# A minibinder interface on an Acinetobacter phage tail terminator-like protein

The binder covered a surface of β-strands and adjoining loops on its target, a phage tail terminator-like protein from Acinetobacter. It was a 64-residue minibinder whose second helix supplied most of the starting contacts. All structures and binding effects were predicted by computation, and none was measured experimentally.

Target sequence: MVASMAMTLEEARQVITSRLTTFTGITQDRVQYPNSPNFTVPTTGLWCRVTINYGPSFIAGLGNGLCYRDVGQIAIQCFGRKNTGEKALTQLADYWRAHLRELAVSHLEIPLVHAPRRSEDNDFVQYLVLADFRVN

Starting binder sequence: DKWREEVYKQMIEMQKDYINQIEALEKERKEAKKKGEITLLKFDIELLKTQMNFKTSVYERALQ

Computed backbone of the complex, before any changes:
């Protein structure tokens, strides 16, 4: 009948995007998704940028045959302007981490959500949230 | 043995591709005039380096 296949790229994108769009820690019009034509960086307040990096597939395993694994990383860049306070931005990063940890579907798992990383330059402060994912 | 050589080759090609992307963004950043744009490009470069490091660690584990 239909061949049983590992999750496709488009299926992974849909699963990940579906999870991200249910996030309520910030209004969704402040979240920039990949290849979105309609996003404008807000002049005030926080915003986010989403990137999904699909990782390498490689042949692993010896003895019993070849193994293929699709891995990747979800990146949420949380932005705030300098001198507008730190608390809301760190809370936003924490909410994203919690939201990503709760993703659970049969063919995609998130084994690790990294601690947020802070960067600052010129007008902006960034907290970067990274989640490693594996497609089975 | 040939399998390990192929994995290593793939890792090097992946790294070269990221380095090319980073260099392109560095050039764009040098040419940008708005401070906000320059900063966002700087953060994008940082993200590309992070992504390259993530993939490198996946390949290195496979080569062990």
């Amino acid at each position: 009948m239909v061949a049983s296949m590992a999750m496709t790229l488009e299926e992974a994108r849909q699963v990940i995007t579906s999870r991200l769009t249910t996030f309520t820690g910030i209004t969704q019009d402040r979240v920039q998704y990949p290849n979105s034509p309609n996003f404008t960086v807000p002049t005030t307040g926080l915003w986010c940028r989403v990137t999904i990096n699909y990782g390498p597939s490689f042949i692993a395993g010896l003895g019993n045959g070849l193994c293929y694994r699709d891995v990747g990383q979800i990146a949420i860049q949380c932005f705030g302007r300098k001198n507008t306070g730190e608390k809301a931005l760190t809370q936003l990063a924490d909410y994203w981490r919690a939201h990503l940890r709760e993703l659970a579907v049969s063919h995609l798992e998130i084994p690790l959500v990294h601690a947020p990383r802070r960067s600052e330059d010129n007008d902006f402060v960034q907290y970067l949230v990274l989640a490693d994912f594996r497609v089975n | 043995d040939k399998w390990r050589e192929e994995v290593y080759k793939q890792m090097i090609e992946m790294q070269k591709d990221y380095i090319n992307q980073i260099e392109a963004l560095e050039k764009e950043r040098k040419e940008a005039k708005k401070k906000g744009e320059i900063t966002l490009l700087k953060f994008d470069i940082e993200l590309l380096k992070t992504q390259m490091n993530f993939k490198t660690s996946v390949y290195e584990r496979a080569l062990q």

Each trial made several swaps in the template, the best design up to that point, and was ranked against it. Residues belong to the binder unless identified as the target's.

## The middle of the second helix

Trial 1 swapped Y to H at position 18, E to W at position 46 and T to E at position 50, with a negative predicted effect. W46 lay against target R117, Q126 and L128, and E50 formed a salt bridge with that arginine. These gains may not have repaid the lost hydrogen bonds from Y18 to target N53 and from E46 to target S119.

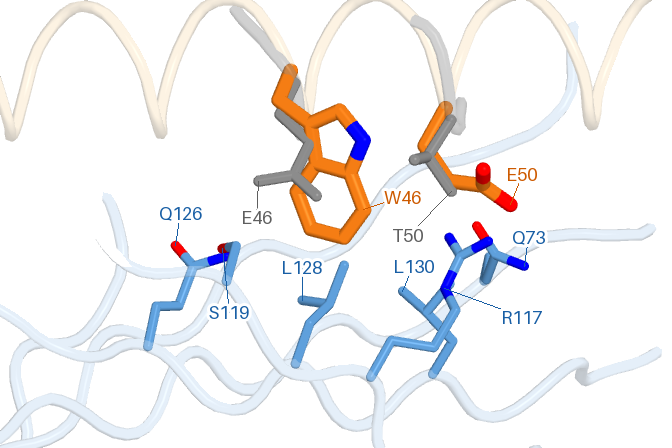
E to W at position 46 and T to E at position 50, with old side chains gray, new ones orange, and target residues including R117 and S119 blue. Only one of the repeated predictions is pictured each time, with dashes for its possible hydrogen bonds; only those that persist from model to model count as bonds in the text.

Trial 2, E to Y at position 46 and L to V at position 47, ranked worse. Y46 hydrogen-bonded to target R117 instead of S119, while the shorter V47 retained target L128 but exchanged T51 for Q77.

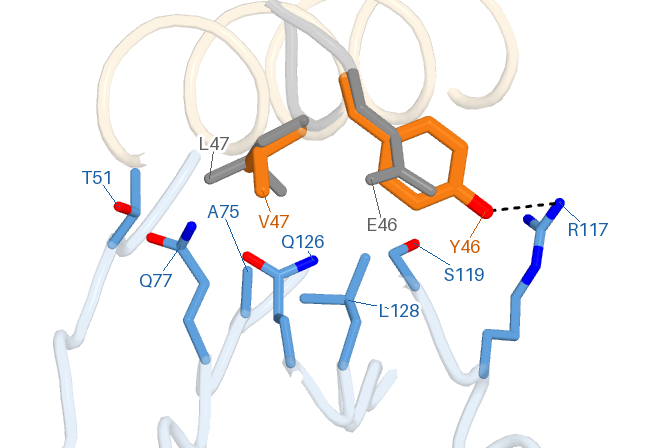
E to Y at position 46 and L to V at position 47, with target T51, R117 and L128.

In trial 3, T to V at position 50 and F to W at position 54 were predicted to be beneficial. V50 gave up a hydrogen bond to target R117 but stayed against target L130, a suitable partner for a nonpolar side chain. The larger W54 left target D132 and reached N53, Y54 and G55. Either swap could have been responsible, and both entered the template.

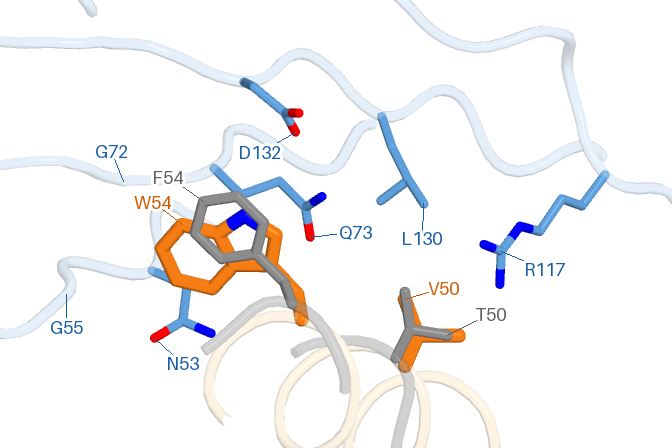
T to V at position 50 and F to W at position 54, with target N53, G55 and L130.

## Along the second helix

Trial 4 paired K to I at position 55 with A to Y at position 62 and ranked worse. Both new side chains met target P56, and Y62 also reached target L62 and Y68. Isoleucine could not replace the hydrogen bonds from K55 to target N53 and the Y54 backbone, a possible cost.

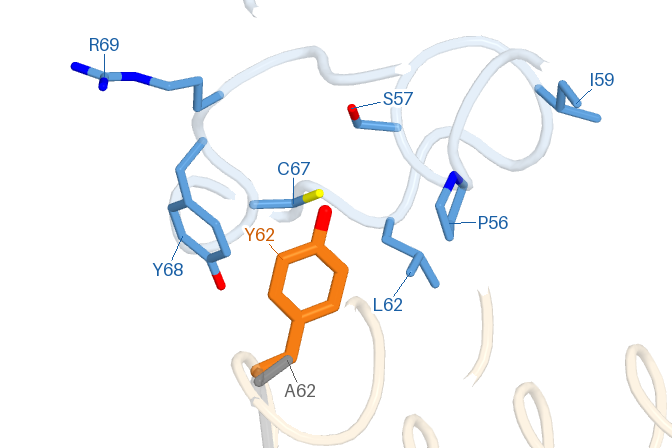
A to Y at position 62, with target P56, L62 and Y68.

For trial 5, V to I at position 7 and L to R at position 47, the predicted effect was negative. Position 7 lost its packing against target F58, and R47 contacted target T51, A75 and Q77 instead of L128. V50 and W54 also lost some nonpolar contacts, suggesting disturbed packing farther along the helix.

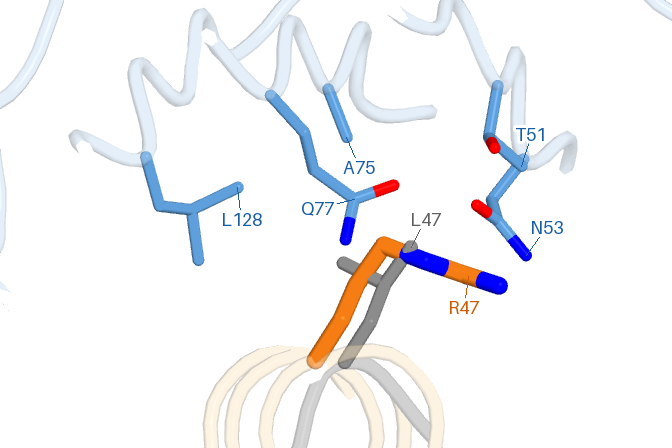
L to R at position 47, with target T51, A75 and Q77.

Trial 6 combined W to A at position 3, F to N at position 43 and E to N at position 46, and ranked far worse. The binder could not be placed reliably. In the template, F43 had nestled among target F79, F124, Q126 and S119 to D121, a partly aromatic pocket that asparagine would probably fill poorly.

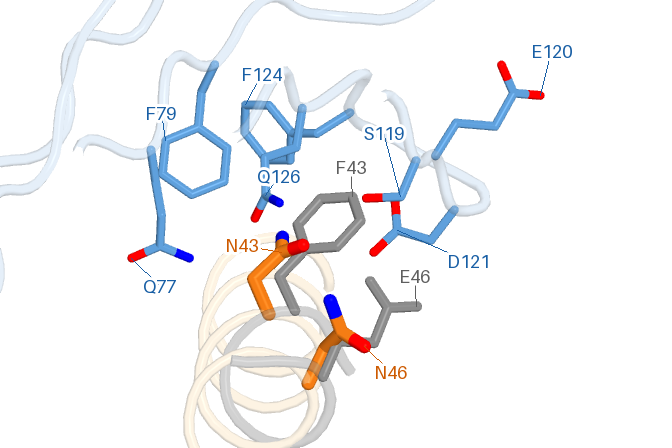
F to N at position 43 and E to N at position 46, with target F79, S119 and F124.

In trial 7, L to S at position 47 and V to L at position 58 were predicted to be strongly deleterious. L47 had rested on target L128, and V58 on target P56 and V71. No dependable bound structure emerged, so the new contacts were unknown.

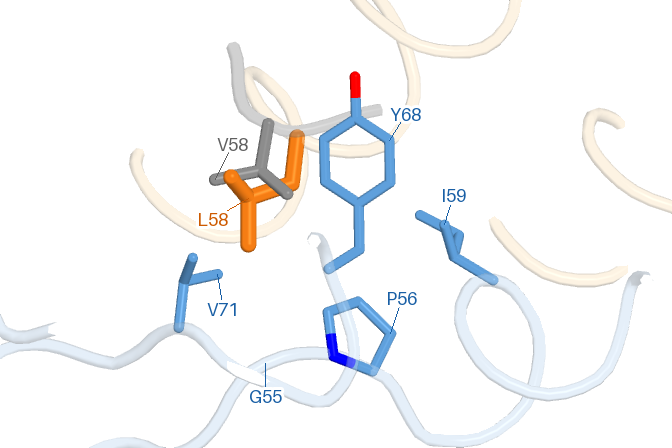
V to L at position 58, with target P56 and V71.

## The start of the second helix

Trial 8, F to H at position 43 and L to Q at position 47, had a large negative predicted effect. The binder's placement became uncertain. Both swaps made hydrophobic side chains more polar, plausibly weakening the packing against target F79, F124 and L128.

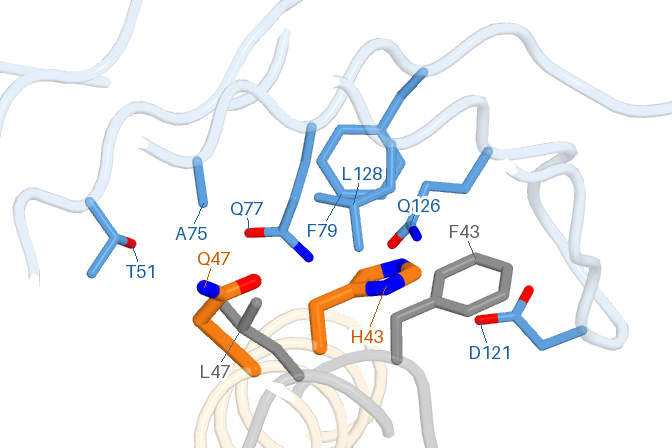
F to H at position 43 and L to Q at position 47, with target F79 and L128.

Trial 9 swapped F to S at position 43 and Q to T at position 64, and ranked far worse. S43 hydrogen-bonded to target R49 and, through its backbone, to target Q77, but of the ring's packing partners only target F79 remained. Position 64 made no lasting contact in either form, making loss of the ring the likelier cause.

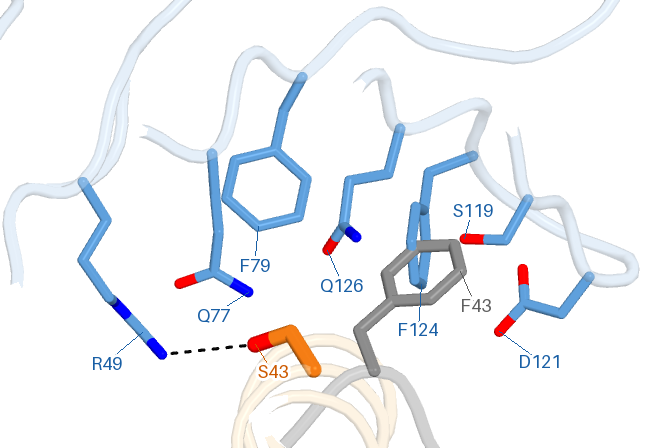
F to S at position 43, with target R49, Q77 and F79.

Trial 10 introduced K to R at position 42, F to Q at position 43 and L to Y at position 47, and was predicted to be strongly deleterious. The swaps replaced a lysine paired with target D121, the pocket-filling ring and the leucine on target L128. The modelled complex was too uncertain to show what took their place.

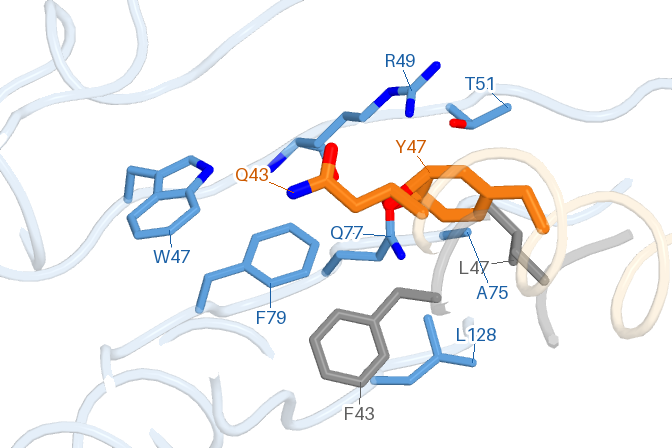
F to Q at position 43 and L to Y at position 47, with target T51, F79 and L128.

With Q to V at position 10 and F to N at position 43, trial 11 ranked far worse. It gave no reliable binding arrangement. Q10 had only grazed target F58, so the loss of F43 was again the more plausible explanation.

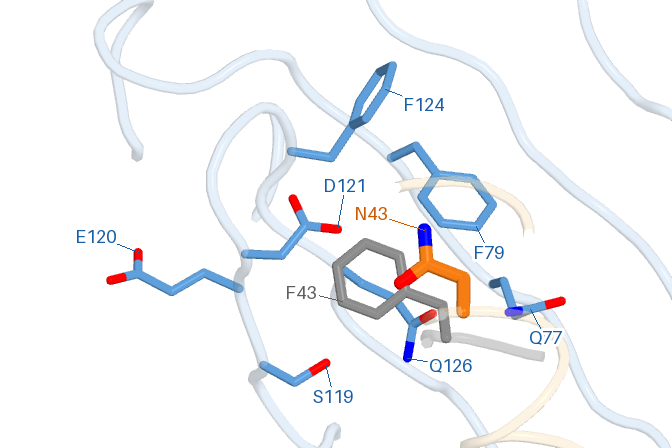
F to N at position 43, with target F79, F124 and Q126.

## Contacts across the target's strands

Trial 12 swapped D to N at position 44, E to K at position 46 and Q to E at position 51, with a strongly negative predicted effect. The salt bridge from position 44 to target R49 became a hydrogen bond, and position 46 lost its bond to target S119. E51 stayed against target N53, but K55 no longer bonded to it. Weakened polar pairing probably contributed.

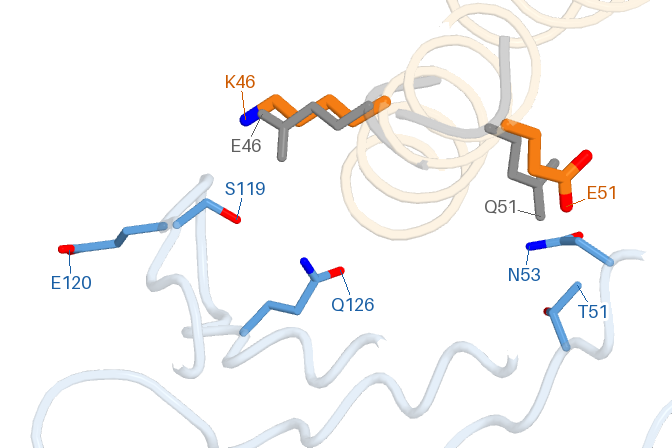
E to K at position 46 and Q to E at position 51, with target N53, S119 and E120.

Trial 13, W to T at position 3, L to D at position 47 and K to F at position 55, ranked far worse. The binder shifted on the target. D47 hydrogen-bonded to target Q77 and Q126, while F55 traded lysine's hydrogen bonds for packing around target N53 and P56. Partly burying a carboxylate beside target L128 may have been costly.

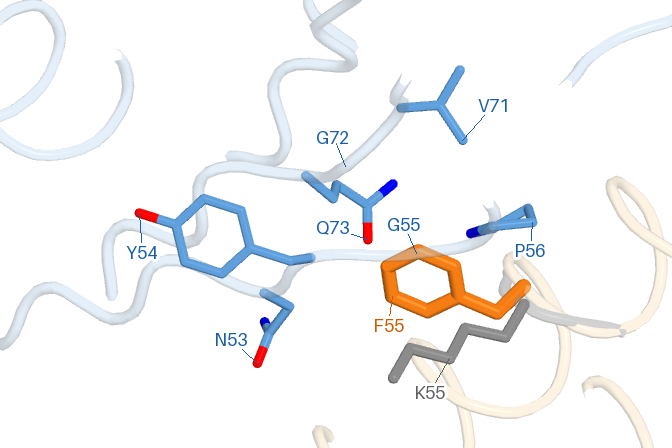
K to F at position 55, with target N53, P56 and Q73.

## The connecting loop and helix surfaces

In trial 14, W to Q at position 3, Q to I at position 10 and Y to W at position 59 were predicted to be deleterious. Neither Q3 nor I10 engaged the target consistently. W59 kept target P56 but lost F58, so the larger ring brought no additional partners.

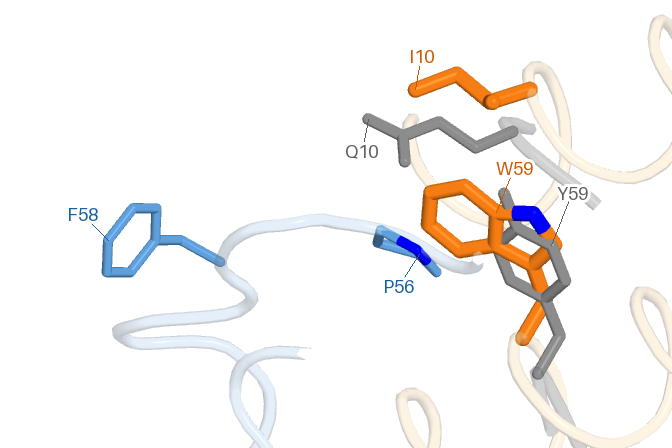
Q to I at position 10 and Y to W at position 59, with target P56 and F58.

Trial 15 paired I to P at position 38 with K to N at position 55 and ranked better. N55 lost the bond to the target Y54 backbone, but kept the one to target N53 and added packing against P56. Like isoleucine, P38 only brushed target N122, although neighboring loop contacts rearranged and L40 reached target F124. L47 also regained target T51. Proline may have stiffened the loop, or asparagine may have fitted more compactly. Both swaps were carried forward.

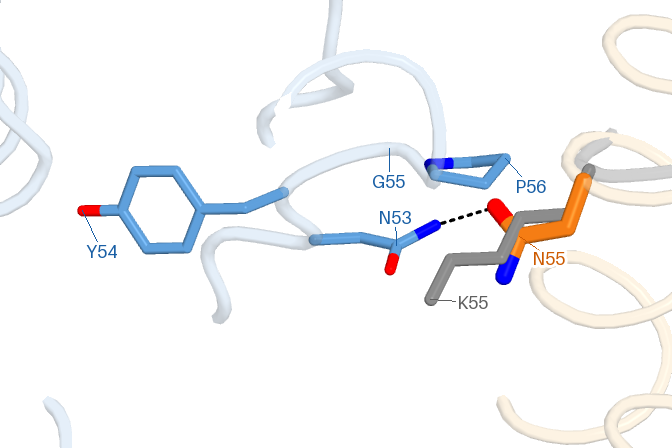
K to N at position 55, with target N53 and P56.

For trial 16, Y to T at position 18, L to Y at position 47 and Q to Y at position 51, the predicted effect was negative. Position 18 lost its slight contact with target N53, while Y51 remained against that residue. Y47 hydrogen-bonded to it and added target A75 and L128. Elsewhere, L40 left target F79 and R29 lost a salt bridge to target D121, suggesting that the added bulk unsettled other contacts.

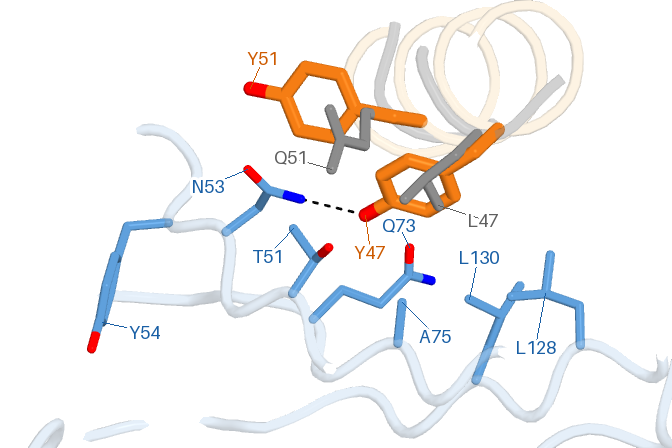
L to Y at position 47 and Q to Y at position 51, with target N53, A75 and L128.

Trial 17 swapped K to E at position 30, E to K at position 37 and W to F at position 54, with a positive predicted effect. Positions 30 and 37 had no persistent target contact before or after, and F54 covered target V71, G72 and Q73 as W54 had. P38 gained target D123 and F124, and K42 settled against target E120, but R29 lost its salt bridge. The contacts did not clearly explain the gain. All three swaps joined the template.

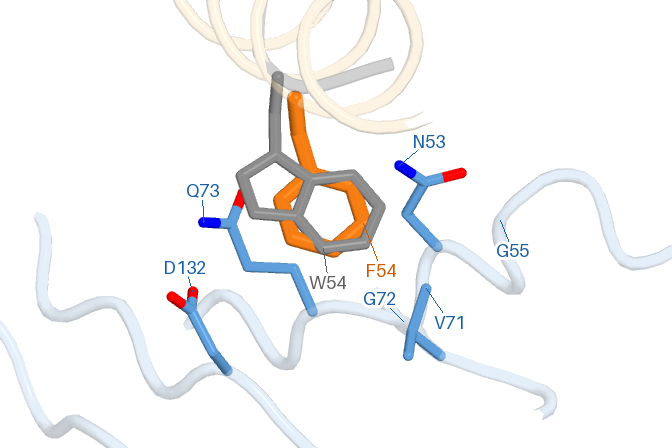
W to F at position 54, with target V71, G72 and Q73.

Trial 18, V to I at position 7, P to E at position 38 and V to H at position 58, ranked worse. Position 7 lost target L62, and E38 brought negative charge close to target D121 and D123, probably causing repulsion. H58 gained a hydrogen bond to the target P56 backbone and exchanged target Y68 for F58.

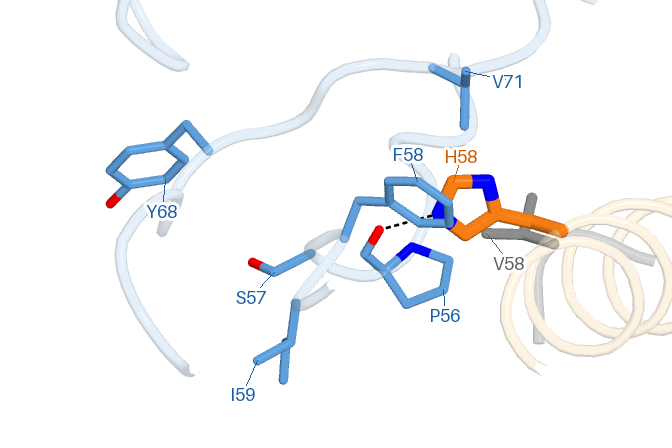
V to H at position 58, with target P56, F58 and Y68.

## The whole interface

The best design came from trial 17 and ranked far better than the start. It carried E30, K37, P38, V50 and N55, with position 54 restored to phenylalanine, and its interface was predicted with confidence.

Final binder sequence: DKWREEVYKQMIEMQKDYINQIEALEKEREEAKKKGKPTLLKFDIELLKVQMNFNTSVYERALQ

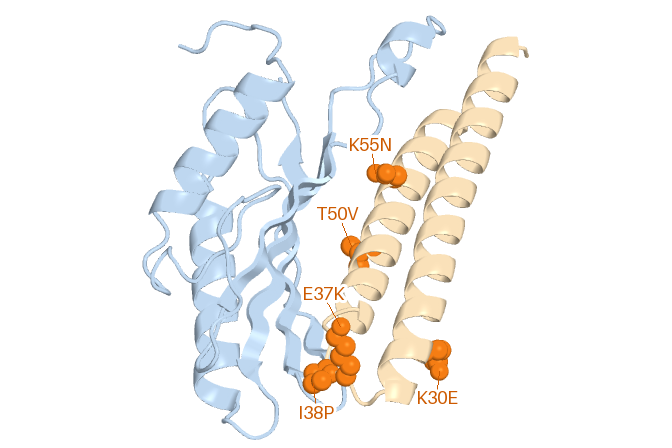
The final complex, with the target pale blue, the binder pale orange and side chains that differ from the start as orange spheres.

The predictions favored a hydrophobic helix face bordered by polar contacts, although no swap was tested alone. The clearest preference was for phenylalanine at position 43, against target F79 and F124, since every design lacking it ranked far worse. Along the same face, the favored side chains were leucine at 47 by target T51, valine at 50 by target L130, an aromatic ring at 54 over target V71 to Q73, and compact valine at 58 by target P56.

At the borders, the predictions favored acidic D44 and E46 facing target R49 and S119, a hydrogen-bonding residue at 55 for target N53, and proline at loop position 38. They argued against smaller polar residues at 43, polar or bulkier replacements at 47, hydrophobic residues at 55, and negative charge beside target D121 and D123.